# Designing a nanobody against a GNAT acetyltransferase

The target is a GNAT family acetyltransferase from Jatrophihabitans, possibly one domain of the protein. Its binding site combines a helix, several loops and a few strand residues.

Target sequence: MPGPGSAPSYAGSVRFVIEPRPYSDPDVVRLVAEVQQLYVEMYGGPDAAAVVDDEFSPPQGLMLVGLLEDVAVAMGGWRRLPDGSAEIKRMYVSVAAQRRGLGRLVLAEVERTAAAAGVEQLVLNTGPHQHAAIALYEAEGYRPYPAFGHYADHGDALFFAKPLGTGAVS

Starting nanobody: EVQLVESGGGLVQPGGSLRLSCAASDYTFKDYVFGWYRQAPGKGREFVAAIDVNDNTYYADSVKGRFTISRDNSKNTVYLQMNSLRAEDTAVYYCAAKSPGQKYMTYWGQGTQVTVSS

This is the structural model for those sequences.
């Protein structure tokens, strides 16, 4: 490939690489457990939306892990929805690695890989108090979107979407 | 819609035990996620423990191994067994509930005071 598709952009000289991993990978399992514990403390329980391991494998989806000096510290994934969009799930940067812009780098790779797989739109949900996540999504072109899925019915989640191509502009 | 009433708070010595109860008024008790939260003087409210509709339990790191959340669906009651109490556990303890489709706890009790002091 001519350019470095995911070349590290990072404070200091520390290397950061993003690569696909199966959802069952030990690093993914650990990072999922970490983020689910944050949700337990924030919401009183883990993200209860159904997840099946195969949803994050091609062609239905993808799970990405970000490695800082070969240590997995970040992740994010996407999974196809029936309507031709894909849902972003499992976005997380470990506490020790936060505030270094790694979330934006993982999000960019989620977007790139989803677009390459023919996904026309990414959607997601988040809690209204996740201010850093909301700011990241808004800065990266995500806009409010109608409620969907497990958290749709009670109005205490925020929903965002971003189109990934130049499909019919209008 | 669901009303929550805590009881069982009080004064206890360090190393002691206390059991909190939370009575729920809703006949659909089994369909809620329940939790216990606490607020110490001068601090924000913090998560303590939760139990989901499948009886999976979750705990803050600071209480793991010392506190146990449980529920009795026949009595519409949630419990928090607190063992090996420390001065840092002094707080008002709140029972809370949500439906599984919500991100945040929606229903809250009035709280019960727990004071750990020698």
């Amino acid at each position: 490939m001519p350019g470095p598709g995911s070349a590290p952009s990072y404070a200091g000289s520390v290397r950061f690489v993003i690569e696909p991993r199966p959802y069952s990978d030990p690093d993914v399992v650990r990072l999922v457990a970490e983020v689910q514990q944050l949700y337990v403390e924030m919401y009183g329980g883990p993200d209860a939306a159904a997840v099946v391991d195969d949803e994050f494998s091609p062609p239905q989806g993808l799970m990405l892990v970000g490695l800082l000096e070969d240590v997995a510290v970040a992740m994010g994934g996407w999974r196809r929805l029936p309507d031709g969009s894909a849902e972003i799930k499992r976005m997380y940067v470990s506490v020790a690695a936060q505030r270094r812009g790694l979330g934006r780098l993982v999000l960019a790779e989620v977007e790139r890989t989803a677009a390459a797989a023919g996904v026309e739109q990414l959607v997601l949900n988040t809690g209204p108090h996740q201010h850093a996540a909301i700011a990241l999504y808004e800065a990266e072109g995500y806009r409010p979107y109608p409620a969907f899925g497990h958290y749709a019915d009670h109005g205490d989640a925020l929903f965002f979407a971003k189109p990934l191509g130049t499909g019919a502009v209008s | 819609e669901v009303q929550l009433v805590e009881s069982g708070g009080g004064l206890v010595q360090p190393g002691g035990s206390l059991r909190l109860s939370c009575a729920a008024s809703d006949y659909t008790f089994k369909d809620y996620v329940f939790g216990w939260y606490r607020q110490a003087p001068g601090k924000g409210r913090e998560f303590v423990a939760a139990i989901d509709v499948n009886d999976n339990t979750y705990y803050a790191d600071s209480v793991k191994g010392r506190f146990t959340i449980s529920r009795d669906n026949s009595k519409n009651t949630v419990y928090l067994q607190m063992n090996s109490l420390r001065a840092e556990d002094t707080a008002v303890y709140y029972c809370a509930a949500k439906s599984p489709g919500q991100k945040y706890m929606t229903y809250w009790g009035q709280g019960t005071q727990v004071t750990v002091s020698s």

Numbering runs sequentially along each chain, without an antibody numbering scheme. All structures and outcomes are a model's predictions, not measurements. Each candidate is compared with the reference, the best design so far. Edits are always in the binder, and the residues they contact belong to the target.

## Candidate 1

Problem: Binder M105, in CDR3, rests against target G44. Does M105->Y leave the target more firmly bound in the model?

Solution: No, much less firmly, and no reliable pose emerges. A rigid ring may fit this stretch of backbone less easily than flexible methionine.

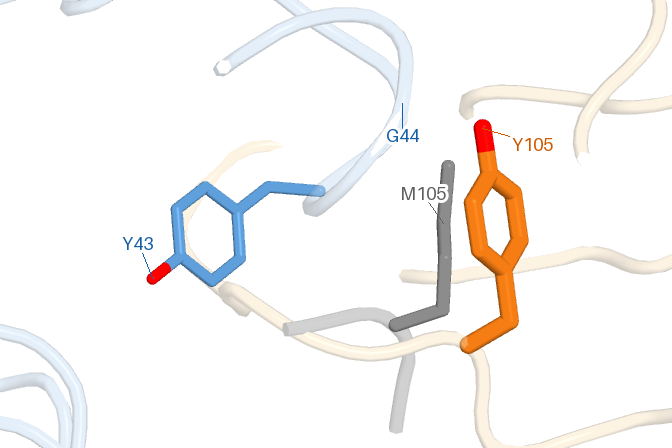
M105->Y near target Y43 and G44, with the old side chain gray, the new one orange and target residues blue. Throughout, dashed lines are the polar contacts of just the one model drawn; the discussion ignores those that don't recur across predictions.

## Candidate 2

Problem: Q102, in CDR3, lies against target H154. What would you anticipate for predicted binding with Q102->L?

Solution: A steep decline, with no dependable pose. The histidine's surroundings may favor a polar amide over leucine.

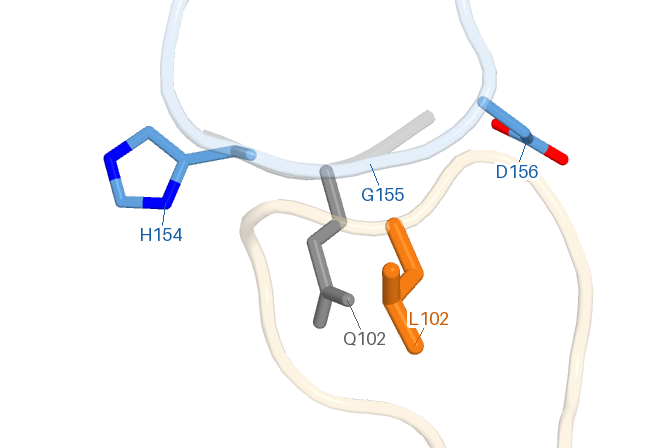
Q102->L beside target H154, G155 and D156.

## Candidate 3

Problem: G101, in CDR3, only grazes target H150, Y151 and H154. Does G101->D improve or spoil predicted binding?

Solution: It spoils it badly, and the model cannot place the binder with confidence. A negative charge is probably unwelcome in a target loop that already carries D153 and D156.

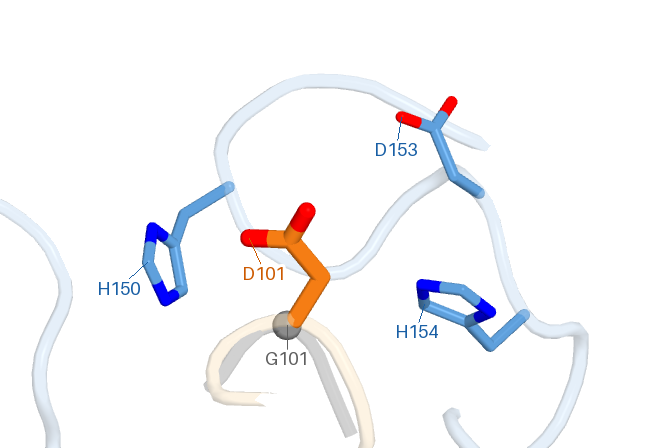
G101->D overlaid on the reference pose, with target H150, D153 and H154.

## Candidate 4

Problem: A50, in CDR2, touches target G44. K103, in CDR3, lies against Y43, T126, G127, Y151 and A157, and hydrogen-bonds to N125 and, through its backbone, D156. Is A50->Q with K103->F predicted to be enhancing, neutral or detrimental?

Solution: Neutral, so neither edit is kept. The pose shifts, and Q50 hydrogen-bonds to the backbone of P46. F103 keeps most of lysine's contacts but loses Y151 and the N125 bond. Gains and losses may cancel, though the edits cannot be judged separately.

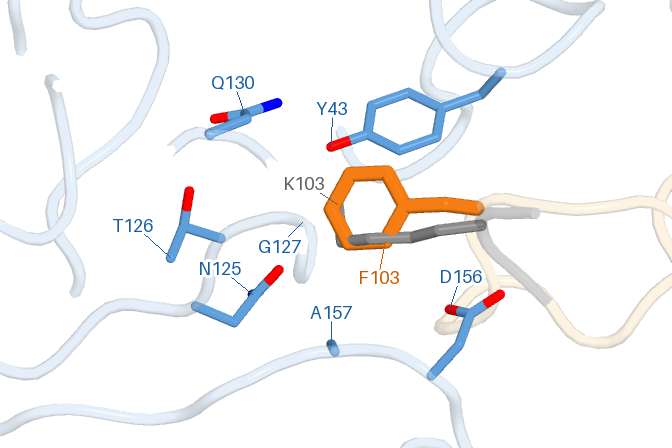
K103->F among target Y43, N125, T126, G127, D156 and A157.

## Candidate 5

Problem: Y58, in CDR2, leans on target V40 and P46. Does Y58->L enhance modelled binding?

Solution: No, it reduces it sharply and leaves the pose uncertain. Leucine is hydrophobic but probably lacks the broad, flat face needed to cover both valine and proline.

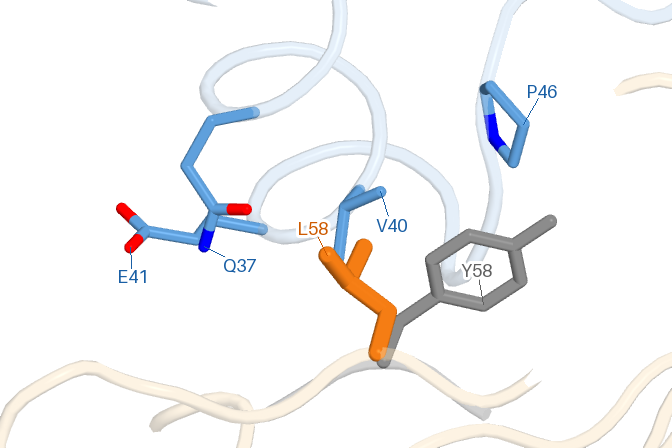
Y58->L overlaid on the reference pose, with target V40 and P46.

## Candidate 6

Problem: With Y58 still against target V40 and P46, does Y58->Q give a firmer predicted hold?

Solution: No, a far weaker one, without a reliable pose. Since neither leucine nor polar glutamine substitutes, the aromatic ring seems to matter.

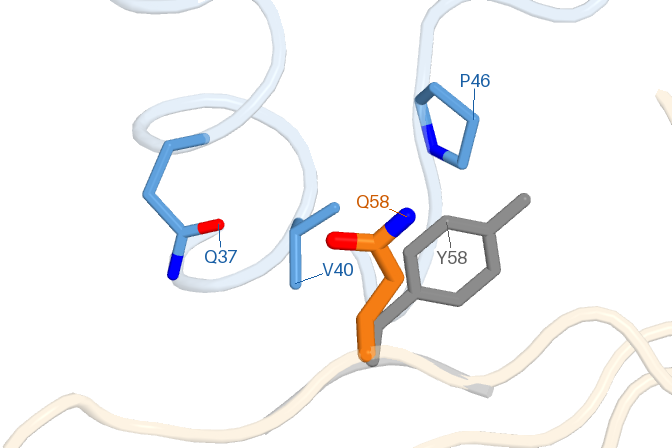
Y58->Q overlaid on the reference pose, with target Q37, V40 and P46.

## Candidate 7

Problem: Y104, in CDR3, contacts target Y43, G127, P128, H129 and D156. It hydrogen-bonds to the backbone of H129, and its own backbone bonds to D156. What do you expect the model to make of Y104->K?

Solution: A large decline, with no convincing complex. A thin, charged chain probably cannot replace a ring among tyrosine, proline and histidine.

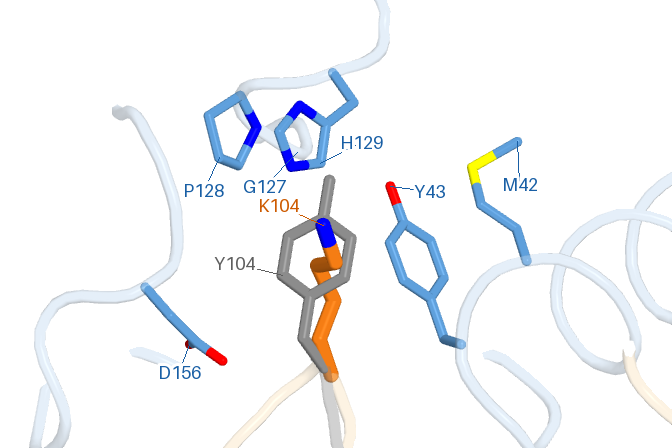
Y104->K overlaid on the reference pose, with target Y43, P128, H129 and D156.

## Candidate 8

Problem: K103 reaches in among target Y43, T126, G127, Y151 and A157, bonding to N125 and D156. Does K103->Y help or harm predicted binding?

Solution: It helps, and this candidate becomes the reference. Y103 keeps both hydrogen bonds and adds contacts with Y39 and P128, while leaving Y151. Tyrosine likely succeeds by combining a ring with a polar tip for N125. The pose also shifts, bringing binder V33 onto P46 and A48 and taking binder F47 and A50 off G44.

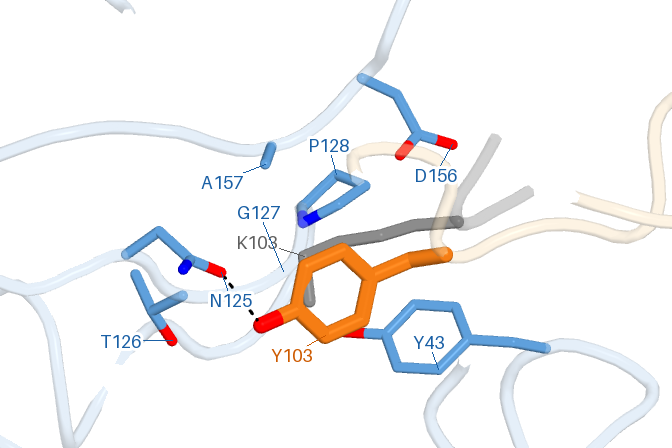
K103->Y among target Y43, N125, T126, G127, P128, D156 and A157.

## Candidate 9

Problem: G101 now pairs backbone to backbone with target D156 and A157. M105 does likewise with Y43 and touches G44. How would you classify the predicted effect of G101->L with M105->Y?

Solution: Detrimental, so the reference stands. L101 keeps its backbone bonds and reaches Y151, A152 and F159. Y105 lies on G44 and G45 but loses the Y43 bond. That loss may outweigh the added packing, although this pair alone cannot assign blame.

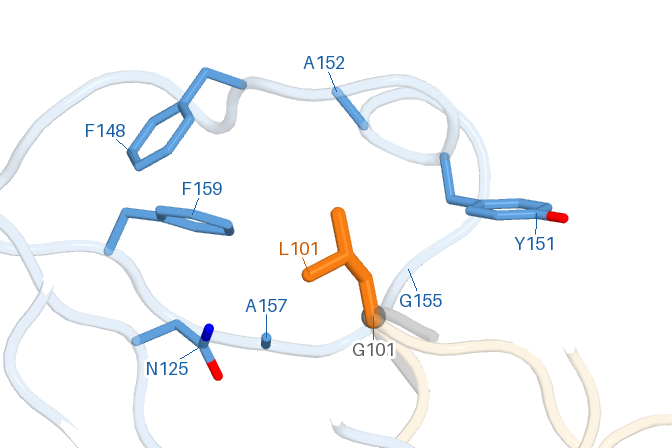
G101->L near target Y151, A152, A157 and F159.

## Candidate 10

Problem: In the current reference, M105 bonds to the backbone of target Y43 and rests on G44. Does M105->Y alone enhance predicted binding?

Solution: No, it reduces it. Y105 trades the Y43 bond for one to the backbone of G44. The pose shifts, and binder V33 leaves P46 and A48 while binder Y37 loses its G44 bond. The ring seems to displace its neighbors, which could also explain candidate 9.

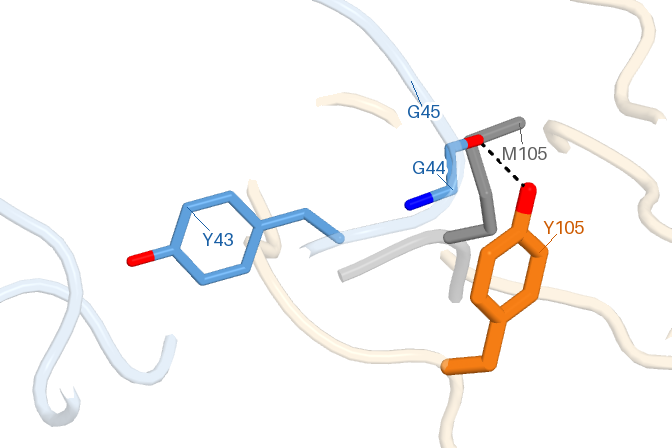
M105->Y beside target Y43, G44 and G45.

## Candidate 11

Problem: V33, in CDR1, sits against target P46 and A48. Is the target predicted to be held more firmly after V33->G?

Solution: No, far less firmly. G33 merely brushes A48, and binder D52, Y58 and K98 lose packing on P46, V40 and G45, respectively. Despite new contacts elsewhere, removing valine apparently loosens the fit around this loop.

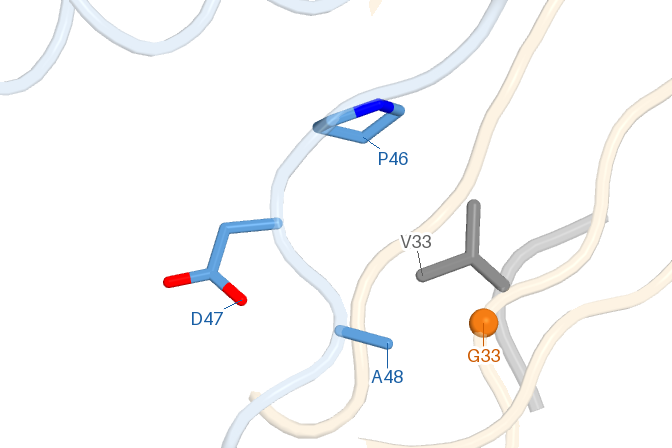
V33->G beside target P46, D47 and A48.

## Candidate 12

Problem: K98, in CDR3, hydrogen-bonds to the backbone of target G45 and P46 and touches G45 and A48. What predicted outcome would you anticipate for K98->D?

Solution: A severe decline, with no trustworthy pose. Lysine can donate hydrogen bonds to backbone carbonyls. Aspartate's short side chain cannot, and target D47 may repel it.

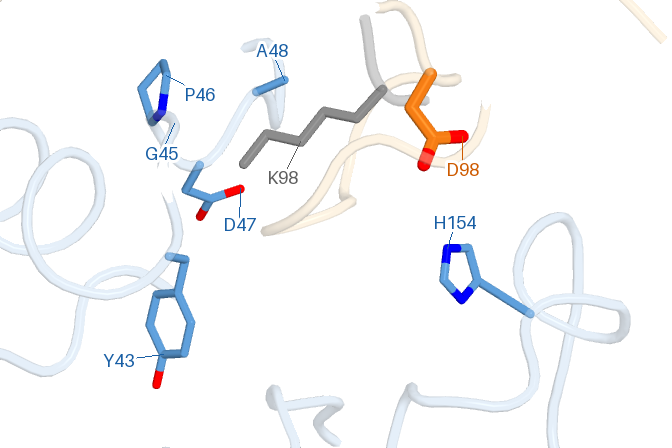
K98->D near target G45, P46, D47 and A48.

## Candidate 13

Problem: Y104 nestles against target Y43, P128 and H129, bonding to H129 and, through its backbone, D156. Does Y104->G improve or spoil modelled binding?

Solution: It spoils it severely, leaving the binder's placement unresolved. As with lysine, the likely cause is losing the ring and its bond to H129.

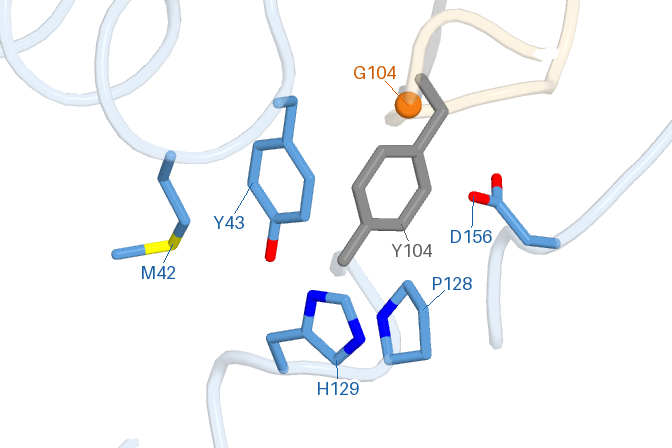
Y104->G near target Y43, P128, H129 and D156.

## Candidate 14

Problem: D52, in CDR2, touches target P46, while Y107, in CDR3, has no persistent target contact. Is D52->N with Y107->V enhancing, neutral or detrimental for predicted affinity?

Solution: Detrimental. Neither new residue holds a contact, and binder Y58, K98 and M105 lose packing on V40, G45 and G44, respectively. The contacts do not reveal which edit is responsible.

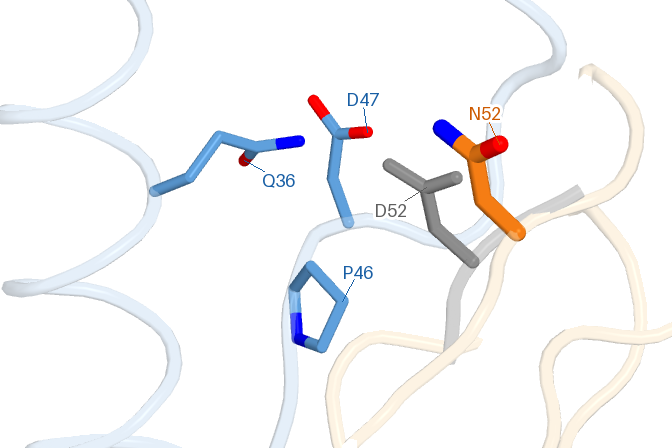
D52->N near target Q36, P46 and D47.

## Candidate 15

Problem: Y103 fits among target Y39, Y43, T126, G127, P128 and A157, bonding to N125 and D156. Does Y103->L enhance predicted binding?

Solution: No, it reduces it greatly, and no reliable pose remains. Lysine offers a hydrogen bond here, phenylalanine a ring and tyrosine both. Leucine probably fails because it offers neither.

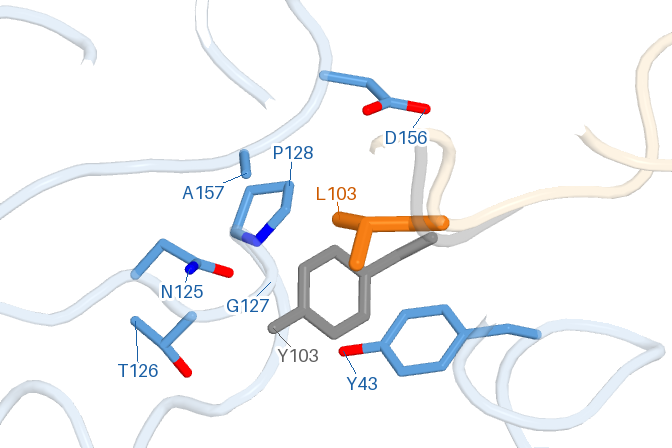
Y103->L among target Y43, N125, T126, G127, P128 and A157.

## Candidate 16

Problem: G101 bonds to the backbone of target D156 and A157, while T106, also in CDR3, makes no lasting target contact. Does G101->L with T106->A give a firmer predicted hold?

Solution: Yes, and both edits join the reference. L101 keeps the backbone bonds and packs against Y151, A152, A157 and F159. Binder D31 and S99 also gain contacts with Y151, while A106 stays clear of the target. Leucine covering a nonpolar patch is the plausible explanation, but neither edit is tested alone.

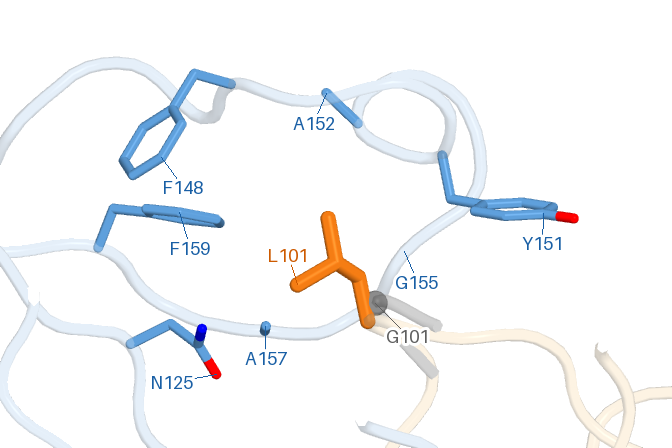
G101->L among target Y151, A152, A157 and F159.

## The resulting design

The best design carries K103->Y, G101->L and T106->A. It is predicted to bind far better than the starting nanobody, with a confidently modelled interface.

Final sequence: EVQLVESGGGLVQPGGSLRLSCAASDYTFKDYVFGWYRQAPGKGREFVAAIDVNDNTYYADSVKGRFTISRDNSKNTVYLQMNSLRAEDTAVYYCAAKSPLQYYMAYWGQGTQVTVSS

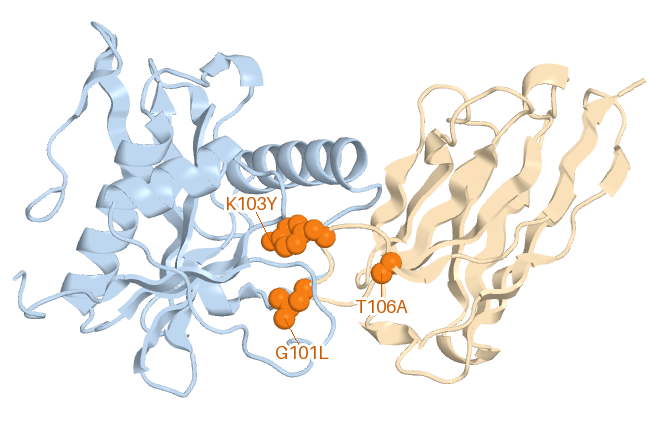
The final complex, with the target pale blue, the binder pale orange and side chains that differ from the start as orange spheres.

## What this target wants

The predictions favor an interface led by CDR3. Binder position 103 suits an aromatic ring that can hydrogen-bond to target N125, and 104 suits tyrosine against target Y43, P128 and H129. Position 101 appears to welcome a hydrophobic side chain beside target Y151 and F159, while 102 prefers polar glutamine by target H154.

Along the target's helix and following loop, the predictions favor a long hydrogen-bond donor at binder 98, flexible methionine at 105, nonpolar valine at 33 and an aromatic ring at 58.

They disfavor aspartate at 98 or 101, leucine at 102 or 103, tyrosine at 105, glycine at 33, and removing the ring at 58 or 104.